Fitting a nanobody to a cyclophilin-like domain

How does a binder grip a patch made largely of nonpolar side chains and uncharged polar groups? Burying greasy surface is favorable, but any polar group buried along with it needs a partner to replace water. That is the problem at this site, which spans helix, strand and loops on a cyclophilin-like domain-containing protein from Burkholderiales.

Target sequence: MKGTALRTSFDLGGRRWRHAAGLGLAAALATGTVGSLAADDLRHTQAAMASQEKTHMWMTIGGTHRFAVTLENNPTARAFAQMLPLTLDMPDLNDNEKHVRLPHSLPTHAQRPGTIRTGDVMLYGSDTLVVFYKTFPSSYSYTRIGRVTPVDGLVQALGTGSQRIGFALD

Starting nanobody (VHH): QVQLVESGGGLVRPGGSLRLSCAASGSTSDIIFMGWYRQAPGKQRELVARIWSDGRTDYADSVKGRFTISRDNAKNAVYLQMNSLKPEDTAVYYCNALRASGGYTNYWGQGTQVTVSS

Predicted structure:
Amino acid sequence: MKGTALRTSFDLGGRRWRHAAGLGLAAALATGTVGSLAADDLRHTQAAMASQEKTHMWMTIGGTHRFAVTLENNPTARAFAQMLPLTLDMPDLNDNEKHVRLPHSLPTHAQRPGTIRTGDVMLYGSDTLVVFYKTFPSSYSYTRIGRVTPVDGLVQALGTGSQRIGFALD
Amino acid sequence: QVQLVESGGGLVRPGGSLRLSCAASGSTSDIIFMGWYRQAPGKQRELVARIWSDGRTDYADSVKGRFTISRDNAKNAVYLQMNSLKPEDTAVYYCNALRASGGYTNYWGQGTQVTVSS
Repeated sequence: MKGTALRTSFDLGGRRWRHAAGLGLAAALATGTVGSLAADDLRHTQAAMASQEKTHMWMTIGGTHRFAVTLENNPTARAFAQMLPLTLDMPDLNDNEKHVRLPHSLPTHAQRPGTIRTGDVMLYGSDTLVVFYKTFPSSYSYTRIGRVTPVDGLVQALGTGSQRIGFALD
Repeated sequence: QVQLVESGGGLVRPGGSLRLSCAASGSTSDIIFMGWYRQAPGKQRELVARIWSDGRTDYADSVKGRFTISRDNAKNAVYLQMNSLKPEDTAVYYCNALRASGGYTNYWGQGTQVTVSS
């Protein structure tokens, strides 16, 4: 419950565990200097891991089935996240996707994925949200928003026809 | 920069009505939506109602048919008419706006208490 108001940041808020007490190279394990350098190393490693950490959202299908979606690190995914929560009635198209026009356009950087994969969440044009539930080759261009991971049960939860899908950061 | 000022909260009996108001001031062009969230003690903040710049509205399932959001573009204000109030509507209600100008920024009011109690 407490995470909703605090989940607006995708970073650790710039916390830096930088403190340097000198390093005795050969005796690094024996002194507080070693501890300080180890803490600096841990903060550097932790900062690097945090910069690699993906933000994700939850996709709730039919009010009951929850799927984690790892968001891309791009302006489109960030703009989409700022509009959450959303609940959308998403018609089916071509037995491989659910889609809907969003209430507001998003930034675009459309590219051809070559192969669409089950669980891809993408933007078509500037305003059409697409959730794919099959893997197939495509010549169309999309801007990536995220990917459902894991996809187990996604096809069954989406079902045939239109589906009511909720999107929320937690 | 956008400032949001709420008013209209208070104590009301079950079945009663309240009307919340939120006025936006400052750089109010490029507001994509305005709306209301609420947070009850021990619960997550949740969207109650929202009106988009194109007039589309969203409502939480728990308030559909009882609450109505409306907008006065001339005053840059939104209103939440809350009818048939229930004890479970008790919460702090926050005005919210999303502005898109170079980036996306959420703005929040300070909140107004709504208490529904016998």

Residues are numbered sequentially along each chain, not by an antibody scheme. All structures and effects on binding here are computed, not measured.

At the start, the binder's CDR2 loop sets W52 against target M83, L86, P103 and H104, while binder R50 hydrogen-bonds to the target's backbone. From CDR3, L98, Y104 and N106 gather around target Q82. Each round mutates the parent, meaning the best design so far.

1. Q: Is binding to the target increased, decreased or unchanged by D54->R? A: Increased, in the prediction. In CDR2, D54 only grazes target P103, and its replacement sits near target R101. Neighboring positive charges hardly explain a gain, but the binder also shifts, and its R56 picks up a hydrogen bond to the backbone of target T87. The benefit may therefore be indirect. This variant becomes the parent.

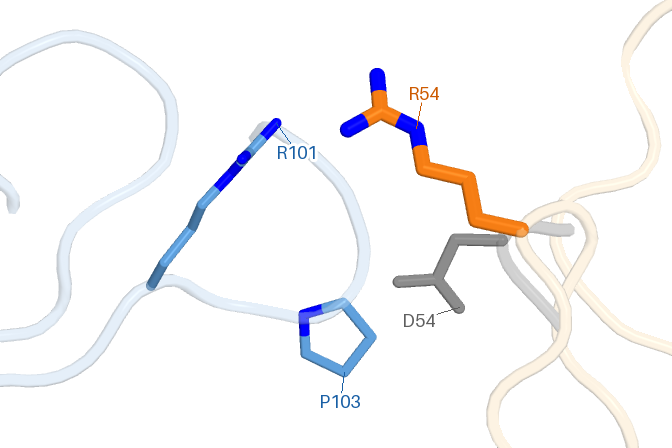
D54->R near target R101 and P103, with the old binder laid onto the new pose, the old side chain gray, the new one orange and target residues blue. Only one of the repeated predictions is pictured each time, with dashes for its possible hydrogen bonds; some don't hold up in repeat predictions, and the text doesn't count them.

2. Q: Does the variant with S53->A and Y107->F bind less or more avidly than the parent? A: About equally avidly, as modelled. Each mutation removes a hydroxyl, one in CDR2 and one in CDR3. The pose moves, but neither position holds a lasting contact with the target before or after, which probably explains the indifference. The parent stays.

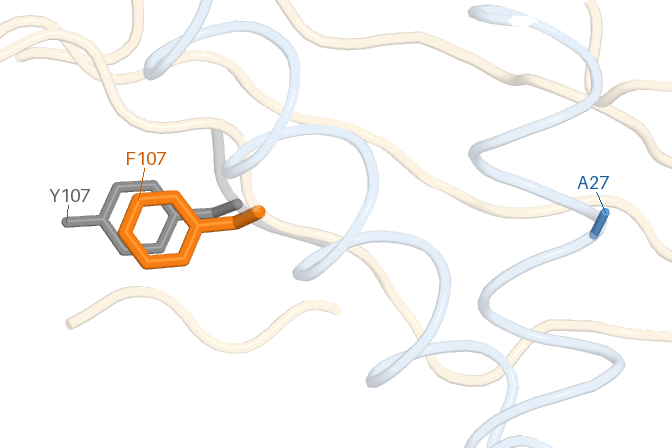
Y107->F, shown with target A27.

3. Q: Do S53->Y and Y104->Q make this binder stickier? A: No, it is predicted to be far less sticky. The parent's Y104 lies against target A79, Q82 and P107 and hydrogen-bonds to the backbone of target S105. The variant cannot be placed reliably. Glutamine gives up a broad aromatic face, while tyrosine adds bulk at position 53, and either could be responsible. Neither is kept.

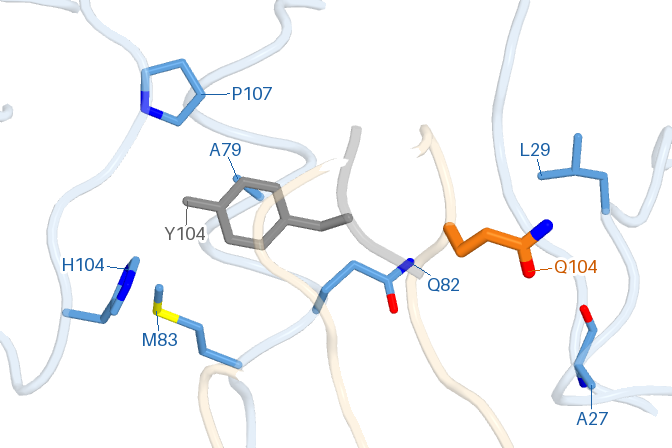
Y104->Q laid onto the parent's pose, with target residues including A79, Q82 and P107.

4. Q: I need a binder at least as good as the parent. Does the variant with R50->H and L98->Y clear that bar? A: No, its computed binding falls far short. In the parent, R50 hydrogen-bonds to the backbone of target M83 and P85, and L98 rests on target Q82. With a shorter side chain at 50 and a larger one at 98, no convincing arrangement emerges. The two effects cannot be separated, and both mutations are dropped.

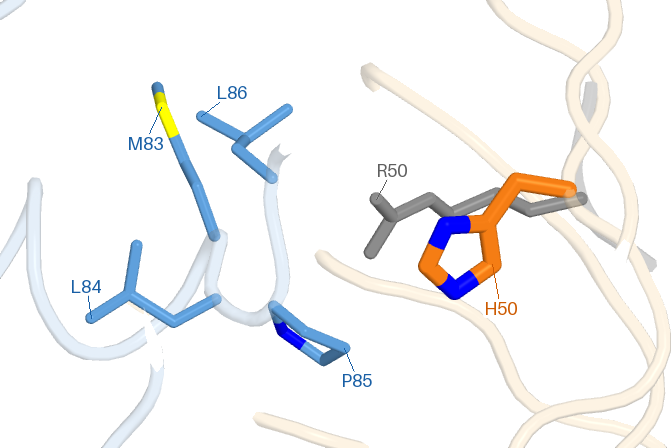
R50->H laid onto the parent's pose, beside target M83 through L86.

5. Q: If R50->T went into the binder, would the complex be more or less stable? A: Much less stable, by prediction, with no dependable pose. This time position 50 changes alone. Arginine carries hydrogen-bond donors on a long arm, well suited to backbone carbonyls, and threonine is probably too short to reach those of target M83 and P85. R50 stays.

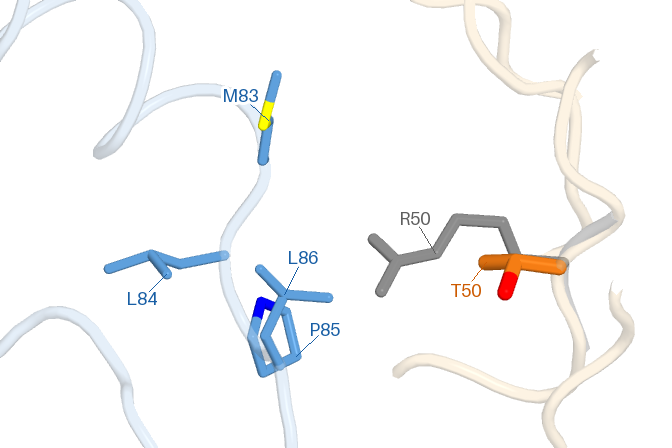
R50->T overlaid on the parent's pose, with target M83 through L86.

6. Q: How would you classify binding after R50->N: increased, decreased or unchanged? A: Sharply decreased, in the model. The variant's position on the target is uncertain. Asparagine can donate hydrogen bonds but has neither arginine's length nor its charge, so polarity alone seems insufficient to engage this stretch of target backbone. The parent is unchanged.

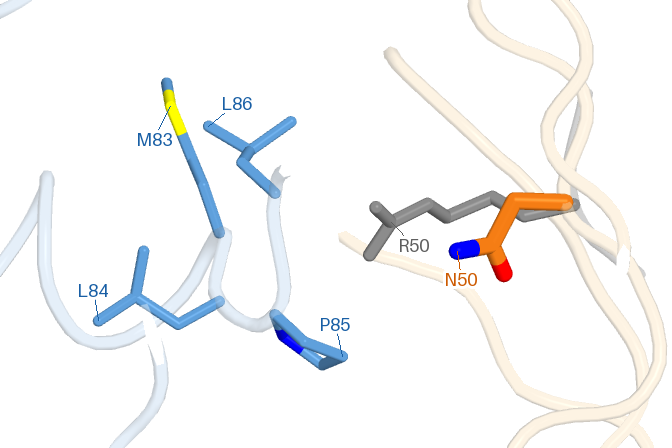
R50->N in the parent's pose, next to target M83 through L86.

7. Q: May I ask whether I32->V with R54->M binds less or more avidly than the parent? A: More avidly, the prediction says. In CDR1, the smaller valine keeps isoleucine's contact with target H104. Methionine at 54 finds no regular partner, but it removes the positive charge beside target R101. The binder shifts, and its N106 gains a hydrogen bond to the backbone of target Q82. Relief of repulsion is plausible, though neither mutation is tested alone. Both enter the new parent.

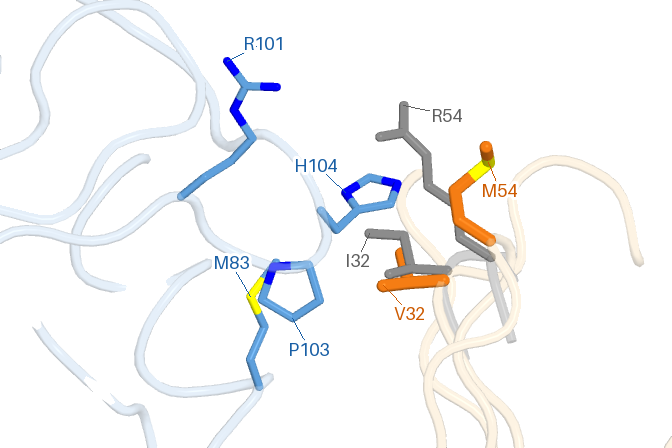
I32->V and R54->M, with target M83, R101, P103 and H104.

8. Q: Does R50->W make the binder stickier to the target? A: No, far less sticky, as computed, and no trustworthy pose is found. Tryptophan is large, but its rigid, neutral ring probably cannot reproduce arginine's bonds to the backbone of target M83 and P85. Size appears to be no substitute, and the mutation is discarded.

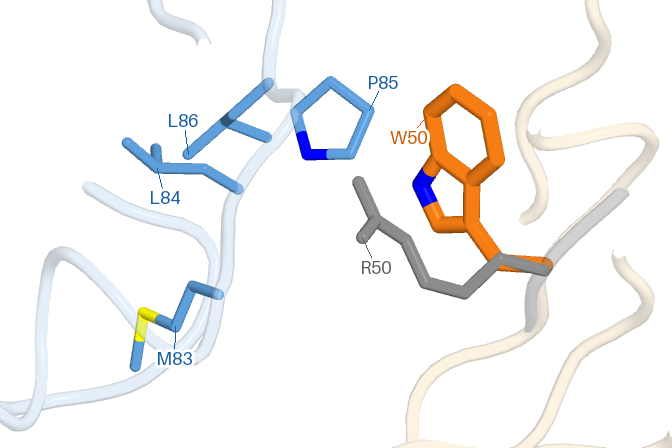
R50->W superimposed on the parent's pose, near target M83 through L86.

9. Q: Does a variant carrying F33->G and Y104->I at least match the parent? A: No, its predicted binding falls short. In CDR1, F33 leans on target M83, a contact glycine loses. I104 still touches target A79 and Q82 and adds M83, but gives up target P107 and the bond to S105. As the pose slides, binder R50 loses its bond to target P85, binder W52 leaves target H104, and binder L98 leaves target Q82. The damage thus extends beyond the mutated positions, though which mutation drives it is unclear. The parent stands.

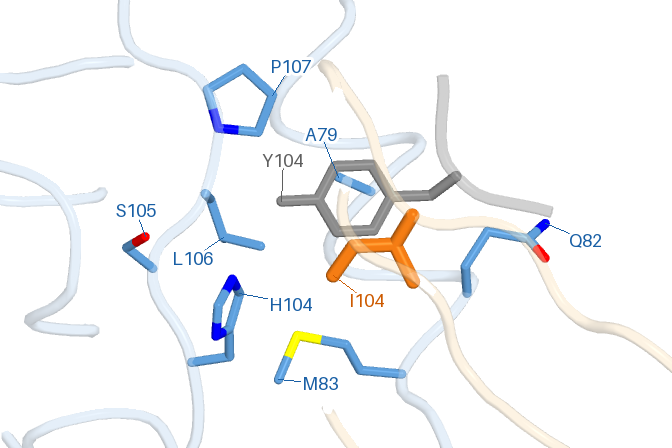
Y104->I among target residues including A79, Q82, M83, S105 and P107.

10. Q: With W52->L in the binder, would the complex be more or less stable? A: It is expected to be far less stable. The parent's tryptophan spans target M83, L86, P103 and H104, bridging separate stretches of the chain. The leucine variant has no well-defined placement, suggesting that hydrophobicity without the wide, flat ring is not enough. W52 is retained.

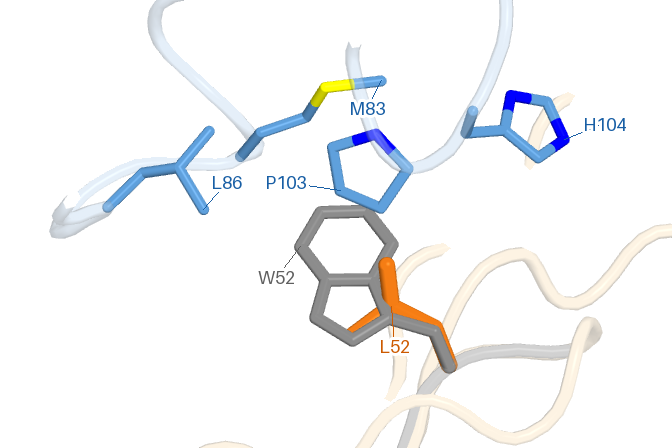
W52->L laid onto the parent's pose, with target M83, L86, P103 and H104.

11. Q: Do R50->K and Y104->W leave binding increased, decreased or unchanged? A: Greatly decreased, according to the model. K50 keeps the charge but makes no consistent contact in place of arginine's backbone bonds. The binder docks differently, with W104 against target L71, A77, R78 and A81 and hydrogen-bonded to the backbone of target T55, L71 and E72. A residue can look well connected even as the design gets worse. Neither mutation carries forward.

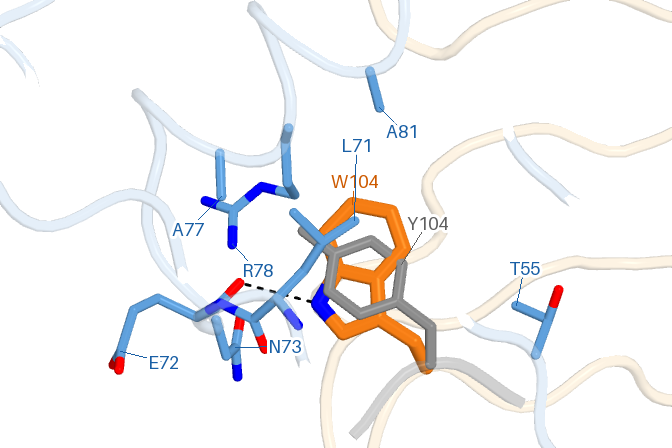
Y104->W with the parent laid onto the new pose, near target residues including T55, L71, E72 and R78.

12. Q: Could you tell me whether the F33->L variant binds less or more avidly than the parent? A: Far less avidly, in the prediction, and without a credible pose. Leucine remains nonpolar but replaces the flat ring beside target M83 with a branched shape. The ring may help support the binding surface, but its contacts do not explain why this fares worse than the glycine-containing variant of round 9. F33 stays.

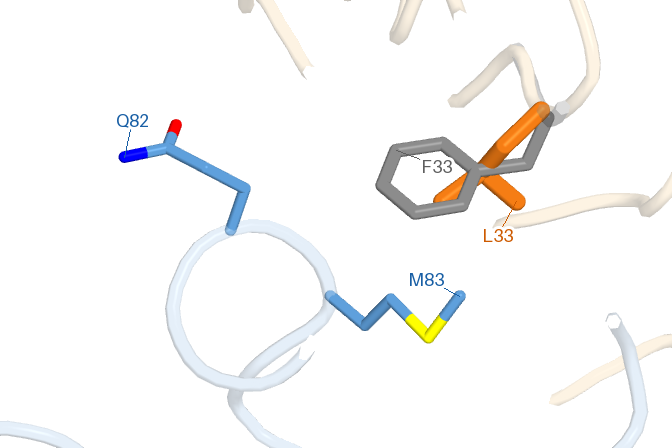
F33->L overlaid on the parent's pose, beside target Q82 and M83.

13. Q: Is the binder stickier with R50->G and Y104->A? A: No, it is modelled as much less sticky. These mutations strip away the groups that bond to the backbone of target M83, P85 and S105, along with the ring lying over target A79, Q82 and P107. No clear binding mode remains. Both losses may contribute, and the parent is kept.

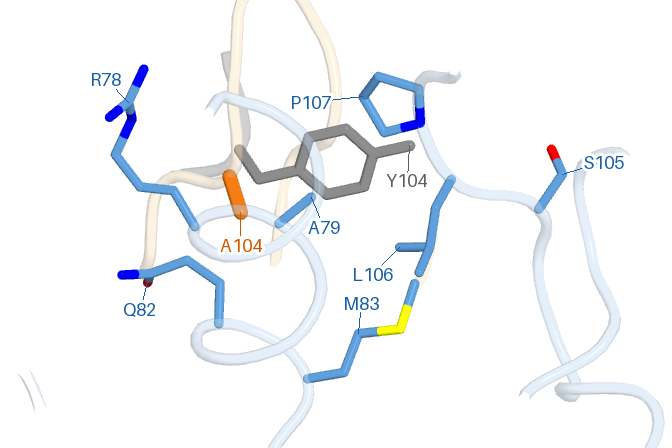
Y104->A in the parent's pose, with target residues including A79, Q82, S105 and P107.

14. Q: The bar is binding at least as good as the parent's. Does N106->H clear it? A: Yes, and it is predicted to surpass it. This CDR3 asparagine already hydrogen-bonds to both the backbone and side chain of target Q82. Histidine preserves those bonds and also presses against the glutamine. Its ring likely helps by adding close contact without abandoning a polar partner. This variant becomes the parent.

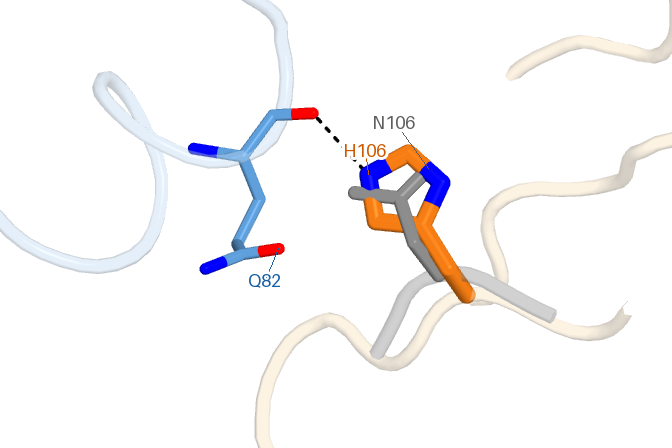
N106->H beside target Q82.

15. Q: If F33->D went into the binder, would the complex be more or less stable? A: Far less stable, as computed, with its geometry unresolved. In this parent, F33 only brushes target Q82 and M83, so direct contact explains little. The ring may have a structural role, and a carboxylate could be costly to bury near methionine. The mutation is rejected.

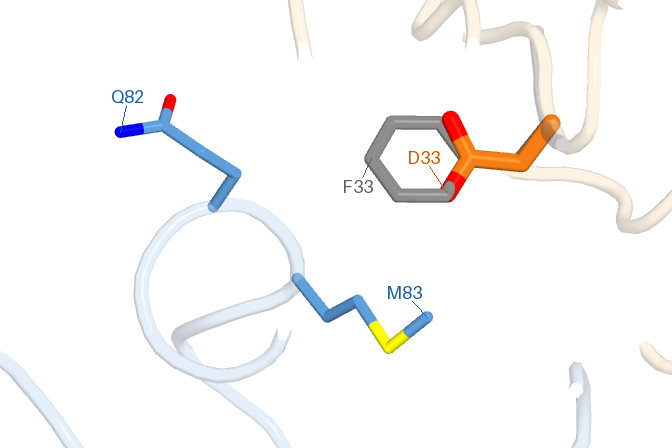
F33->D laid onto the parent's pose, with target Q82 and M83.

The best design comes from round 14 and differs from the start by I32->V, D54->M (by way of arginine) and N106->H. It is predicted to bind far better than the starting nanobody, with a confidently modelled interface.

Final sequence: QVQLVESGGGLVRPGGSLRLSCAASGSTSDIVFMGWYRQAPGKQRELVARIWSMGRTDYADSVKGRFTISRDNAKNAVYLQMNSLKPEDTAVYYCNALRASGGYTHYWGQGTQVTVSS

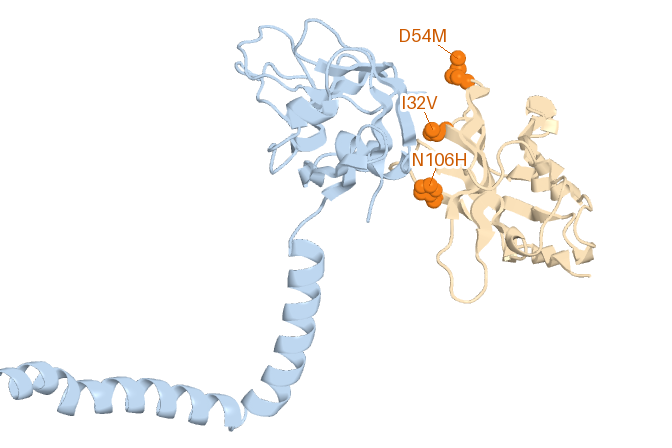
The whole final complex, with the target pale blue, the binder pale orange and side chains that differ from the start as orange spheres.

What does this target want? The predictions favor aromatic packing combined with hydrogen bonds to its backbone. On the binder, that means arginine at 50 for the backbone of target M83 and P85, and tryptophan at 52 across target M83, P103 and H104. They also favor phenylalanine at 33 and probably tyrosine at 104, although the latter is only ever changed alongside another position. Histidine at 106 suits target Q82 by both bonding and packing. Binder L98 adds contact with target Q82 and M83, while binder R56 reaches the backbone of target T87.

Toward the edges, the predictions favor valine at binder position 32 together with uncharged methionine at 54, and tolerate losing the hydroxyls at 53 and 107. They argue against replacing R50, shrinking the aromatic side chains at the interface, or assuming that similar charge or greasiness makes a substitution safe.